# A minibinder against a flavin reductase like domain-containing protein

The target was a flavin reductase like domain-containing protein with this sequence: MTLHAFNAGCNIIGVRKNETNYGMCCAWAQMLDYDRIGMLLGAQSKTGSILAPGDIVGVSALAAGQKAIADRLGDGHSGKIDKFSTVLHTIESTAILVDGARVKMICEVVDVMRLPAIEADRFVVMKVRRFEQDEKRDFLSAYYD

The starting minibinder had this sequence: HKRRMSPIGRRFMERLERIIEALEEYLETGDGNGLTEEQREILRKVIENLSELLEEMKEEAEQ

Structure prediction before any mutation:
Amino acid sequence: MTLHAFNAGCNIIGVRKNETNYGMCCAWAQMLDYDRIGMLLGAQSKTGSILAPGDIVGVSALAAGQKAIADRLGDGHSGKIDKFSTVLHTIESTAILVDGARVKMICEVVDVMRLPAIEADRFVVMKVRRFEQDEKRDFLSAYYD
Amino acid sequence: HKRRMSPIGRRFMERLERIIEALEEYLETGDGNGLTEEQREILRKVIENLSELLEEMKEEAEQ
Repeated sequence: MTLHAFNAGCNIIGVRKNETNYGMCCAWAQMLDYDRIGMLLGAQSKTGSILAPGDIVGVSALAAGQKAIADRLGDGHSGKIDKFSTVLHTIESTAILVDGARVKMICEVVDVMRLPAIEADRFVVMKVRRFEQDEKRDFLSAYYD
Repeated sequence: HKRRMSPIGRRFMERLERIIEALEEYLETGDGNGLTEEQREILRKVIENLSELLEEMKEEAEQ
């Protein structure tokens, strides 16, 4: 089974670190190789700033019908309010996965790049350690009707 | 395979153009920015992927 992680939708990155749940919605996510993904995490959330190489995180490409979850995780107060408290989720070690997502991945952060040309955002490169994908469900689309 | 682009999607497509240009410039400034060769290869792949996505989005929007 070949991983097809993303299709122009909303993707939740989630991690439990220092007894706090961090997460955000990210539309810019790409496959870089068969077991590598990259995500540009906006500076509006602390999630990108607390990640470091070696961290184990969850990445969930949301399914059609999960827009409310995208809205919840898109708020800017990550790290102060447990955004996952109203979202059905599973925690595996430090990785937070959204239940029912089209794709769920356990990832290891391998690089966190600060790109001065893109200001404060963090481009996070991750190795996919394990994944589940439900090919019968459509991706939540953020950009098409 | 025609899809109507939402206003949010159009804004994203416009952002992609600026981002691709910024990444291309960042690579062109070379080792002066402290990028490792591994990081440079990742960015080249990112630019390629974003450029392909942008072309797909432009084609869909014109339909």

All structures and shifts in binding described here were computed predictions, not experimental observations.

## The binder's N-terminal loop and helical faces

The first design changed the binder by R3E, I19L and I42V, and it was a poorer predicted binder than the start. Originally, R3 in the binder's N-terminal loop lay against target Y144, I19 in helix 1 against target W28, and I42 in helix 2 against target V125. The variant could not be placed reliably on the target, so its contacts were unknown, and the charge reversal could not be separated from the two milder changes.

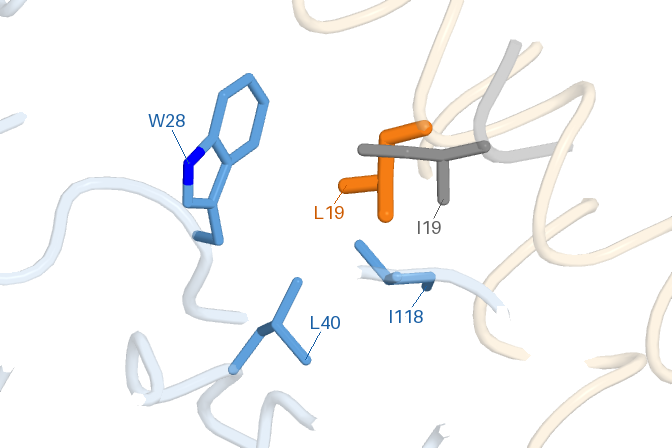
Binder change I19L near target W28, L40 and I118, with the old side chain in gray, the new one in orange and target residues in blue. Only one of the repeated predictions is pictured each time, with dashes for its possible hydrogen bonds; the discussion ignores those that don't recur across predictions.

R3E alone was also predicted to impair binding. Arginine can lay its flat, positive end against an aromatic ring such as that of target Y144, whereas glutamate is shorter and negative. Losing that pairing was a plausible cause, although no dependable bound structure emerged to show where the glutamate went.

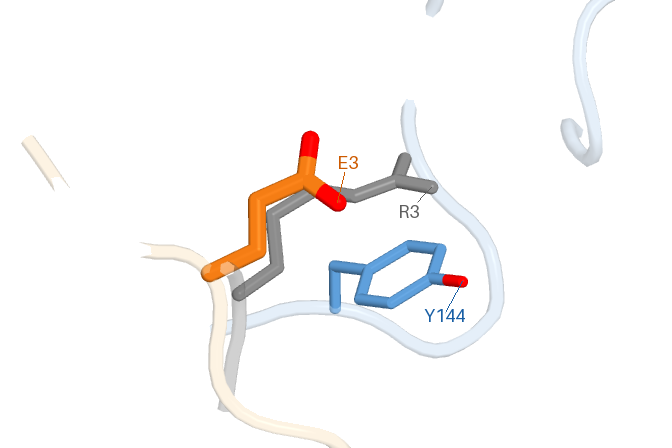
Binder change R3E beside target Y144.

Combining M5R, L43Q and K45E was expected to reduce affinity sharply. In the starting design, binder M5 touched target Y144, while L43 and K45 in helix 2 rested on target M113 and L32, respectively. The changes made two nonpolar side chains polar or charged and reversed a charge, which may have suited these largely greasy partners badly. The binding mode became uncertain, and no single change could be blamed.

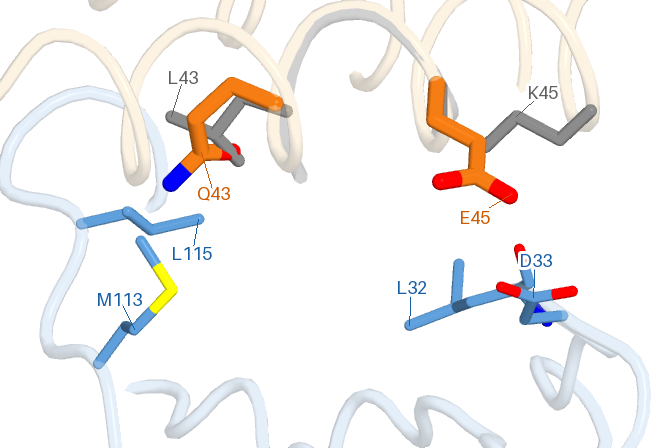
Binder changes L43Q and K45E, laid onto the earlier design's pose, with target L32, D33, M113 and L115.

A design with M5E, L23Q and L50I was far inferior to the start by the score. It altered hydrophobic contacts across the binder: loop residue M5 with target Y144, L23 of helix 1 with target L115, and L50 of helix 2 with target W28. Burying polar groups costs them their contact with water, a possible explanation that could not be checked without a trustworthy model of the complex.

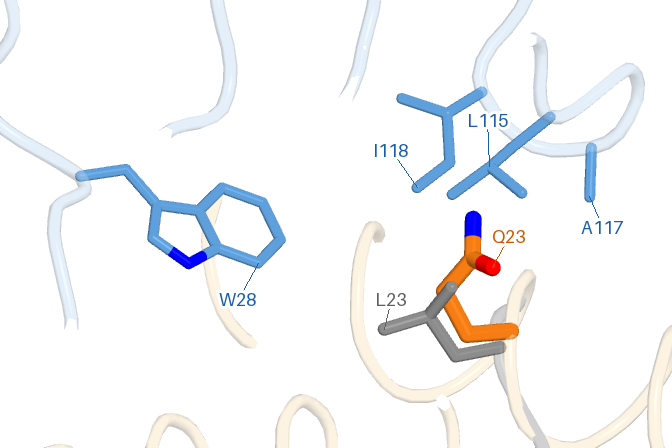
Binder change L23Q, overlaid on the earlier design's pose, near target W28, L115, A117 and I118.

I19R, Y26L and E60R together gave a poorer predicted binder. Binder I19 had met target W28, Y26 had covered target L115 and P116, and E60 had leaned on target Y144. Arginine at position 19 brought a charge to a nonpolar spot, and leucine at 26 offered less surface than a ring. Either could have mattered, as could the reversed charge at 60, but the new contacts remained unresolved.

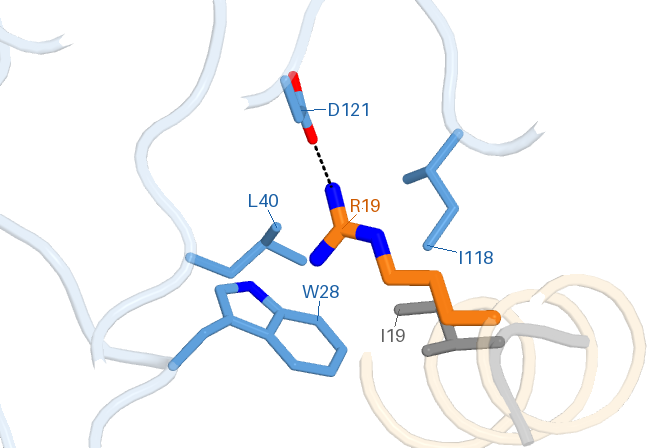
Binder change I19R among target W28, L40, I118 and D121.

The single change R3S was expected to reduce affinity, so the start remained the best design so far. As with glutamate, the binder had no well-defined position on the target. Because serine is neutral, an added negative charge could not explain both results. The simpler inference was that arginine itself contributed, through its reach toward target Y144 or its positive charge.

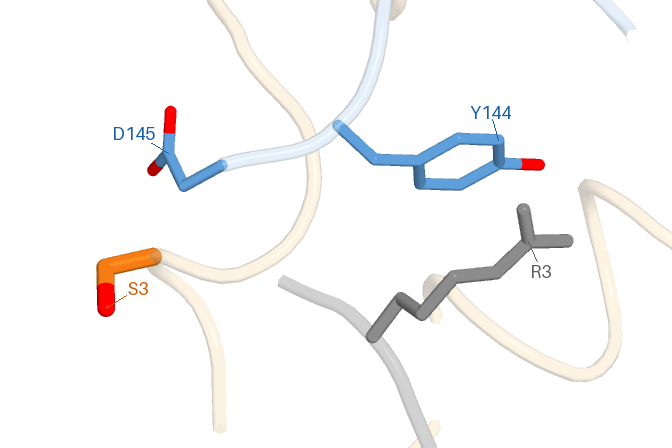
Binder change R3S, superimposed on the earlier design's pose, with target Y144 and D145.

## The surface around target L115 and F123

S6V, L23Y and L43W were predicted to impair binding severely. Binder S6 had hydrogen-bonded to the backbone of target Y143 through both its own backbone and its side chain, and valine has no hydroxyl for the latter role. Binder L23 and L43, which had touched target L115 and M113, both became bulky aromatics. Crowding was therefore another possibility, though the model settled on no convincing arrangement.

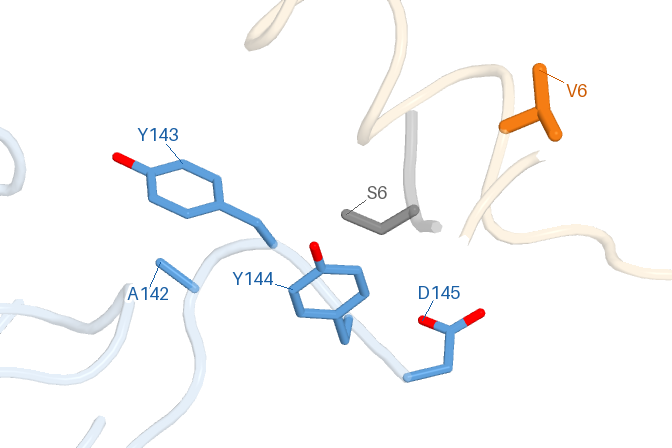
Binder change S6V, laid onto the earlier design's pose, alongside target A142, Y143, Y144 and D145.

With L23Y, I42F and L50Q, the design was a much poorer predicted binder. The original side chains had made nonpolar contacts with target L115, V125 and W28, in that order, and their replacements could not be located with confidence. L23Y had now appeared in two large losses, but always with other changes, so its own effect stayed open.

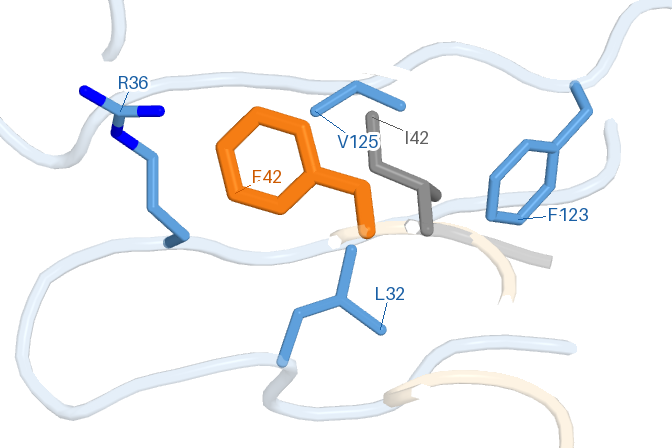
Binder change I42F near target L32, R36, F123 and V125.

L23F on its own was predicted to improve binding, and it became the best design so far. The phenylalanine kept leucine's contact with target L115 and also reached target F123, suggesting room for a larger side chain that was still fully nonpolar. Nearby, binder I19 shifted from target W28 to L40, and binder A22 met target I118. Binder S6 gained a hydrogen bond to the backbone of target A142, while binder N49 lost its bond to that of target M31. Subsequent designs carried F23.

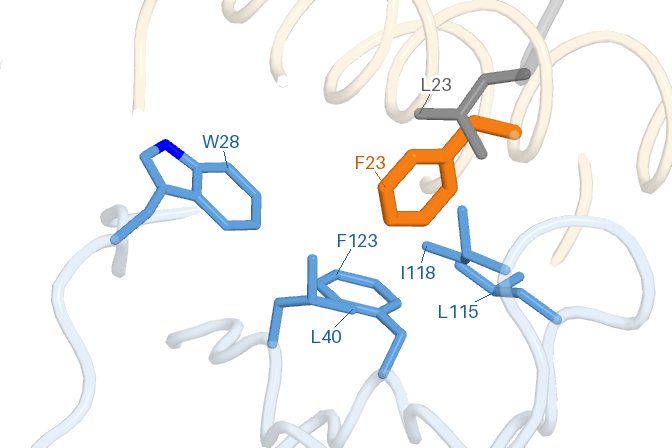
Binder change L23F with target W28, L40, L115, I118 and F123.

Adding R15K, Y26I and L35F made a design far inferior by the score to the best design so far. Lysine at binder position 15 preserved arginine's salt bridge with target D121, and F35, in the loop between the helices, gained a contact with target M113. However, binder Y26 had spanned target M113, L115 and P116, whereas isoleucine reached only P116. That shrunken coverage was the most visible candidate for the loss, although Y26I was not tested alone.

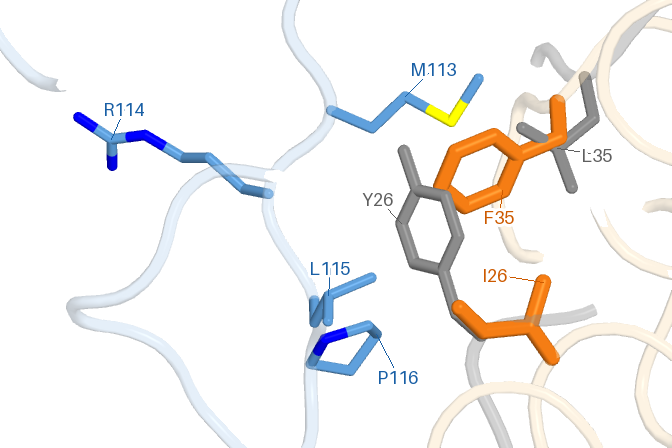
Binder changes Y26I and L35F beside target M113, R114, L115 and P116.

Y26I, this time with V46T and L50Y, was expected to reduce affinity. Binder I26 again touched only target P116. In helix 2, T46 kept valine's contact with target F123 but exchanged target W28 for packing and a hydrogen bond with target Q30. Binder Y50 traded leucine's packing on target W28 for a hydrogen bond to its backbone and a contact with target Q30. Binder I8, F12 and R15 also picked up target Y143, A27 and W28, respectively. These additions apparently did not offset what was given up, perhaps at position 26 or 46.

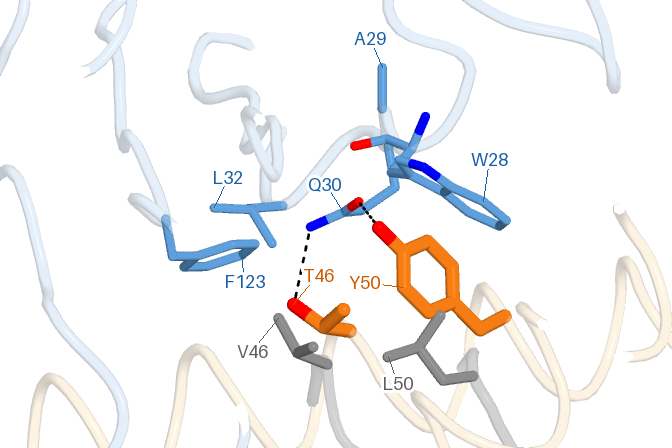
Binder changes V46T and L50Y with target W28, A29, Q30, L32 and F123.

## The target's C-terminal tail and the strand at Q30

R3Q, S6D and E25F yielded a much poorer predicted binder than the L23F design. Binder R3 had lain on target Y144, S6 had hydrogen-bonded to the backbone of target A142 and Y143, and E25 had only grazed target A117. Removing a positive charge and adding a negative one near the target's acidic C-terminus may have been unfavorable, but there was no reliable structure to support that reading.

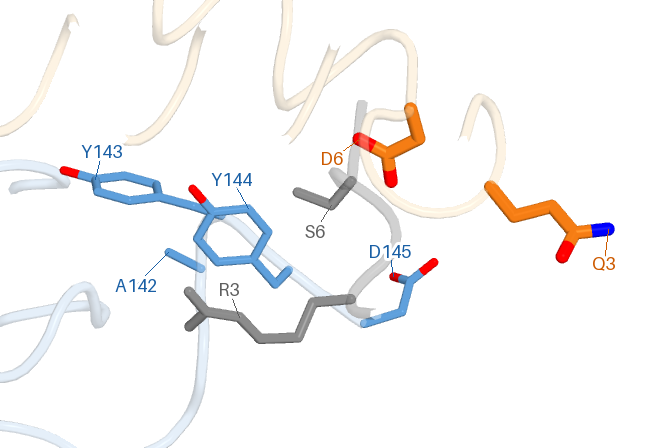
Binder changes S6D and R3Q, overlaid on the earlier design's pose, near target A142, Y143, Y144 and D145.

R4N, I8K and L50Y were expected to enhance affinity, and all three joined F23 in the best design so far. Where binder L50 had simply rested on target W28, tyrosine lay against target W28 and Q30 and hydrogen-bonded to the backbone of target W28 and A29. A ring tipped with a hydroxyl seemed well matched to a site offering both nonpolar surface and exposed backbone. Binder K8 settled on target Y143, whereas isoleucine had hardly reached target A142, and F12, R15 and L16 in the same helix gained contacts with target A142 or W28.

The binder's loop loosened meanwhile. N4 lacked the backbone hydrogen bond that R4 had made with target D145, M5 left target Y144, and S6 lost bonds to target A142 and Y143. The helices appeared to take over more of the interface, though the credit belonged to the three changes as a group.

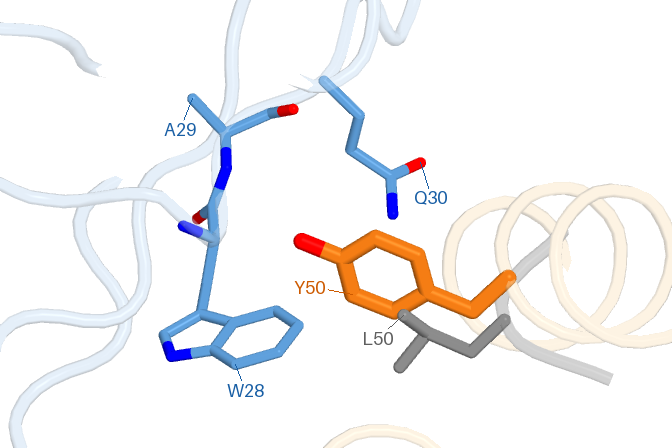
Binder change L50Y next to target W28, A29 and Q30.

On this new background, V46I was predicted to impair binding greatly. Binder V46 had sat against target Q30 and F123. Isoleucine kept both, touched target L32 as well, and made a hydrogen bond from its backbone to target Q30. The contacts did not explain the loss. One possibility was that even an extra methylene group disturbed the seating of helix 2.

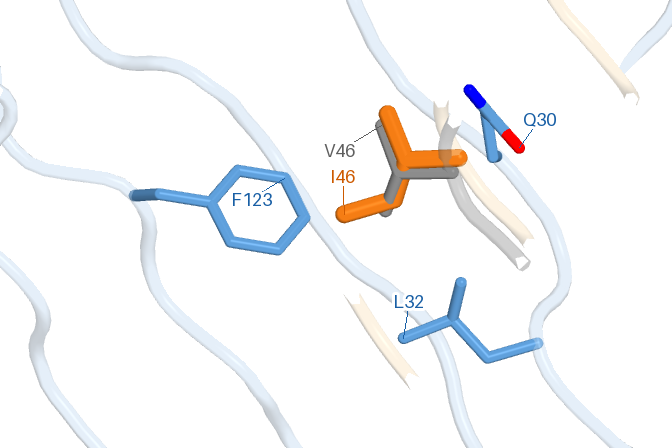
Binder change V46I among target Q30, L32 and F123.

## Helix 1 beside target W28 and I118

The design carrying S6T, R15K and I19L was inferior by the score. Binder S6 had only skimmed the target's tail, while T6 made a backbone hydrogen bond with target Y143 and touched target D145, and binder M5 returned to target Y144. Binder K15 stayed on target W28, and L19 added target I118 to isoleucine's contacts with W28 and L40. The cost may have arisen elsewhere: binder Y26 lost target M113, and binder Y50 lost its packing on target W28 and its hydrogen bond to target A29.

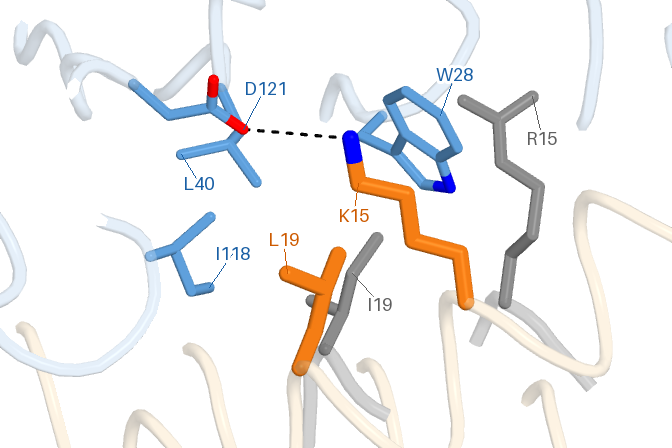
Binder changes I19L and R15K with target W28, L40, I118 and D121.

A22Q alone produced a poorer predicted binder. The small alanine in helix 1 had fitted against target I118, while the longer, polar glutamine lay on target A117 instead. Giving up a close nonpolar contact without an adequate replacement was a reasonable explanation.

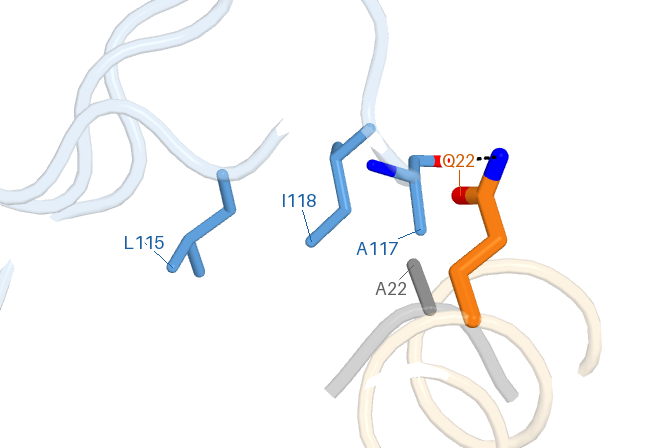
Binder change A22Q near target L115, A117 and I118.

When A22Q came with L43A and M57S, predicted binding was about unchanged, and the best design so far was retained. Here binder Q22 touched target L115 and hydrogen-bonded to target D121. In helix 2, A43 gave up leucine's marginal contact with target M113, and S57 lost methionine's contact with target Y143. Binder E25 and I42 gained target P116 and M113, respectively, while binder F12 lost target A142. Gains and losses seemed to cancel, suggesting that the effect of glutamine depended on its surroundings.

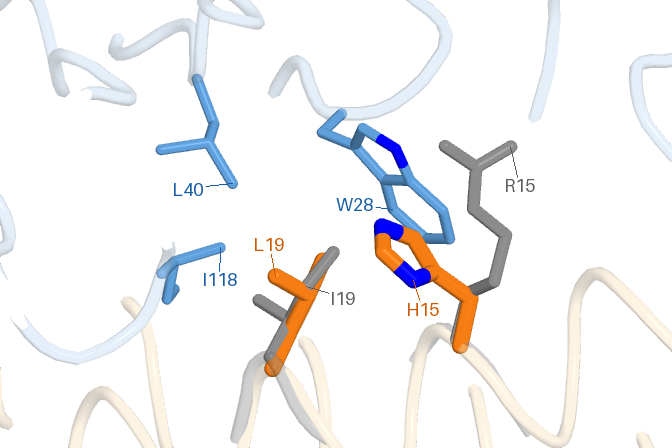
Binder changes I19L and R15H near target W28, L40 and I118.



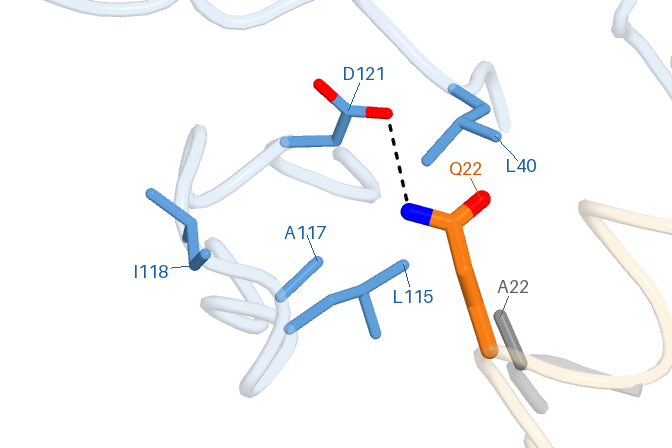
Binder change A22Q with target L40, L115, A117, I118 and D121.

Between those two A22Q designs, R15H, I19L and Q39M had been tried on the same background and were expected to reduce affinity substantially. Binder R15 had lain along target W28, I19 had contacted target W28 and L40, and Q39 had hydrogen-bonded to target D111 while touching target M113. Methionine cannot donate that bond, and histidine has less reach than arginine, but the complex was too uncertain to assign a cause.

S6T, G9A and R15K together were superior by the score, and all three were kept. Binder G9 had scarcely reached target Y143, whereas alanine's methyl group packed against it, and alanine also favors a helix more than glycine does. Binder T6 only brushed target Y143, and K15 maintained arginine's contact with target W28. S6T and R15K had earlier fared worse alongside I19L, so the difference pointed to adding A9, retaining I19, or both.

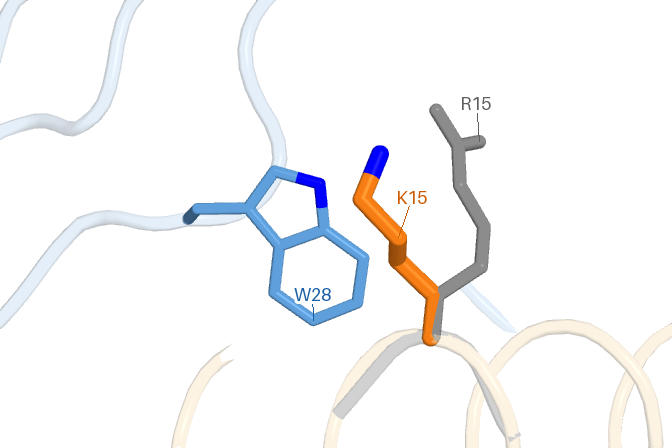
Binder change R15K beside target W28.

## The whole interface

The best design overall carried R4N, S6T, I8K, G9A, R15K, L23F and L50Y. It was a far better predicted binder than the start, with a confidently modelled interface.

Its sequence was: HKRNMTPKARRFMEKLERIIEAFEEYLETGDGNGLTEEQREILRKVIENYSELLEEMKEEAEQ

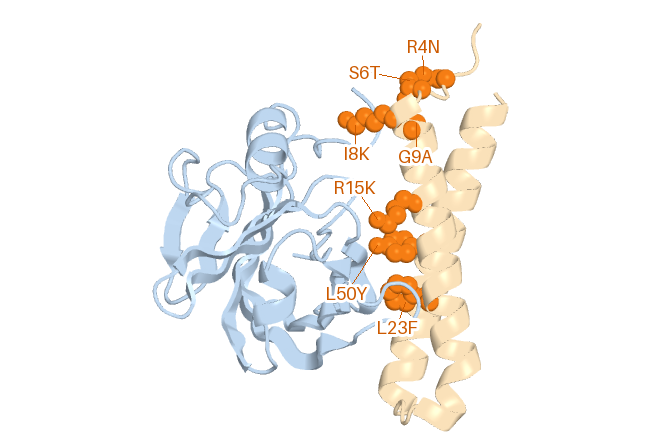
The whole final complex, with the target in pale blue, the binder in pale orange and side chains that differ from the start as orange spheres.

The predictions favored a mostly nonpolar face across both helices. Binder F12, K15, L16, I19 and Y50 gathered around target W28, with the tyrosine also bonding to the target's backbone. Phenylalanine at binder position 23, the only gain traced to a single change, bridged target L115 and F123, while the broad ring of Y26 covered target L115 and P116. Compact side chains suited binder position 46 against target Q30 and F123, position 22 against target I118 and, less certainly, position 9 against target Y143. Polar groups completed the interface: binder Q39, N49 and E60 hydrogen-bonded to target D111, Q30 and Y144, respectively, and binder K8 formed a salt bridge with target D145.

The predictions most clearly disfavored isoleucine at binder position 46, glutamine at 22 as a lone change, and replacement of R3 in the starting design. Evidence from combined changes also argued against shrinking binder Y26, replacing I19, or putting glutamine at 23 or 50. Overall, they favored a close fit that preserved the aromatic contacts, since added contacts alone often came with poorer predicted binding.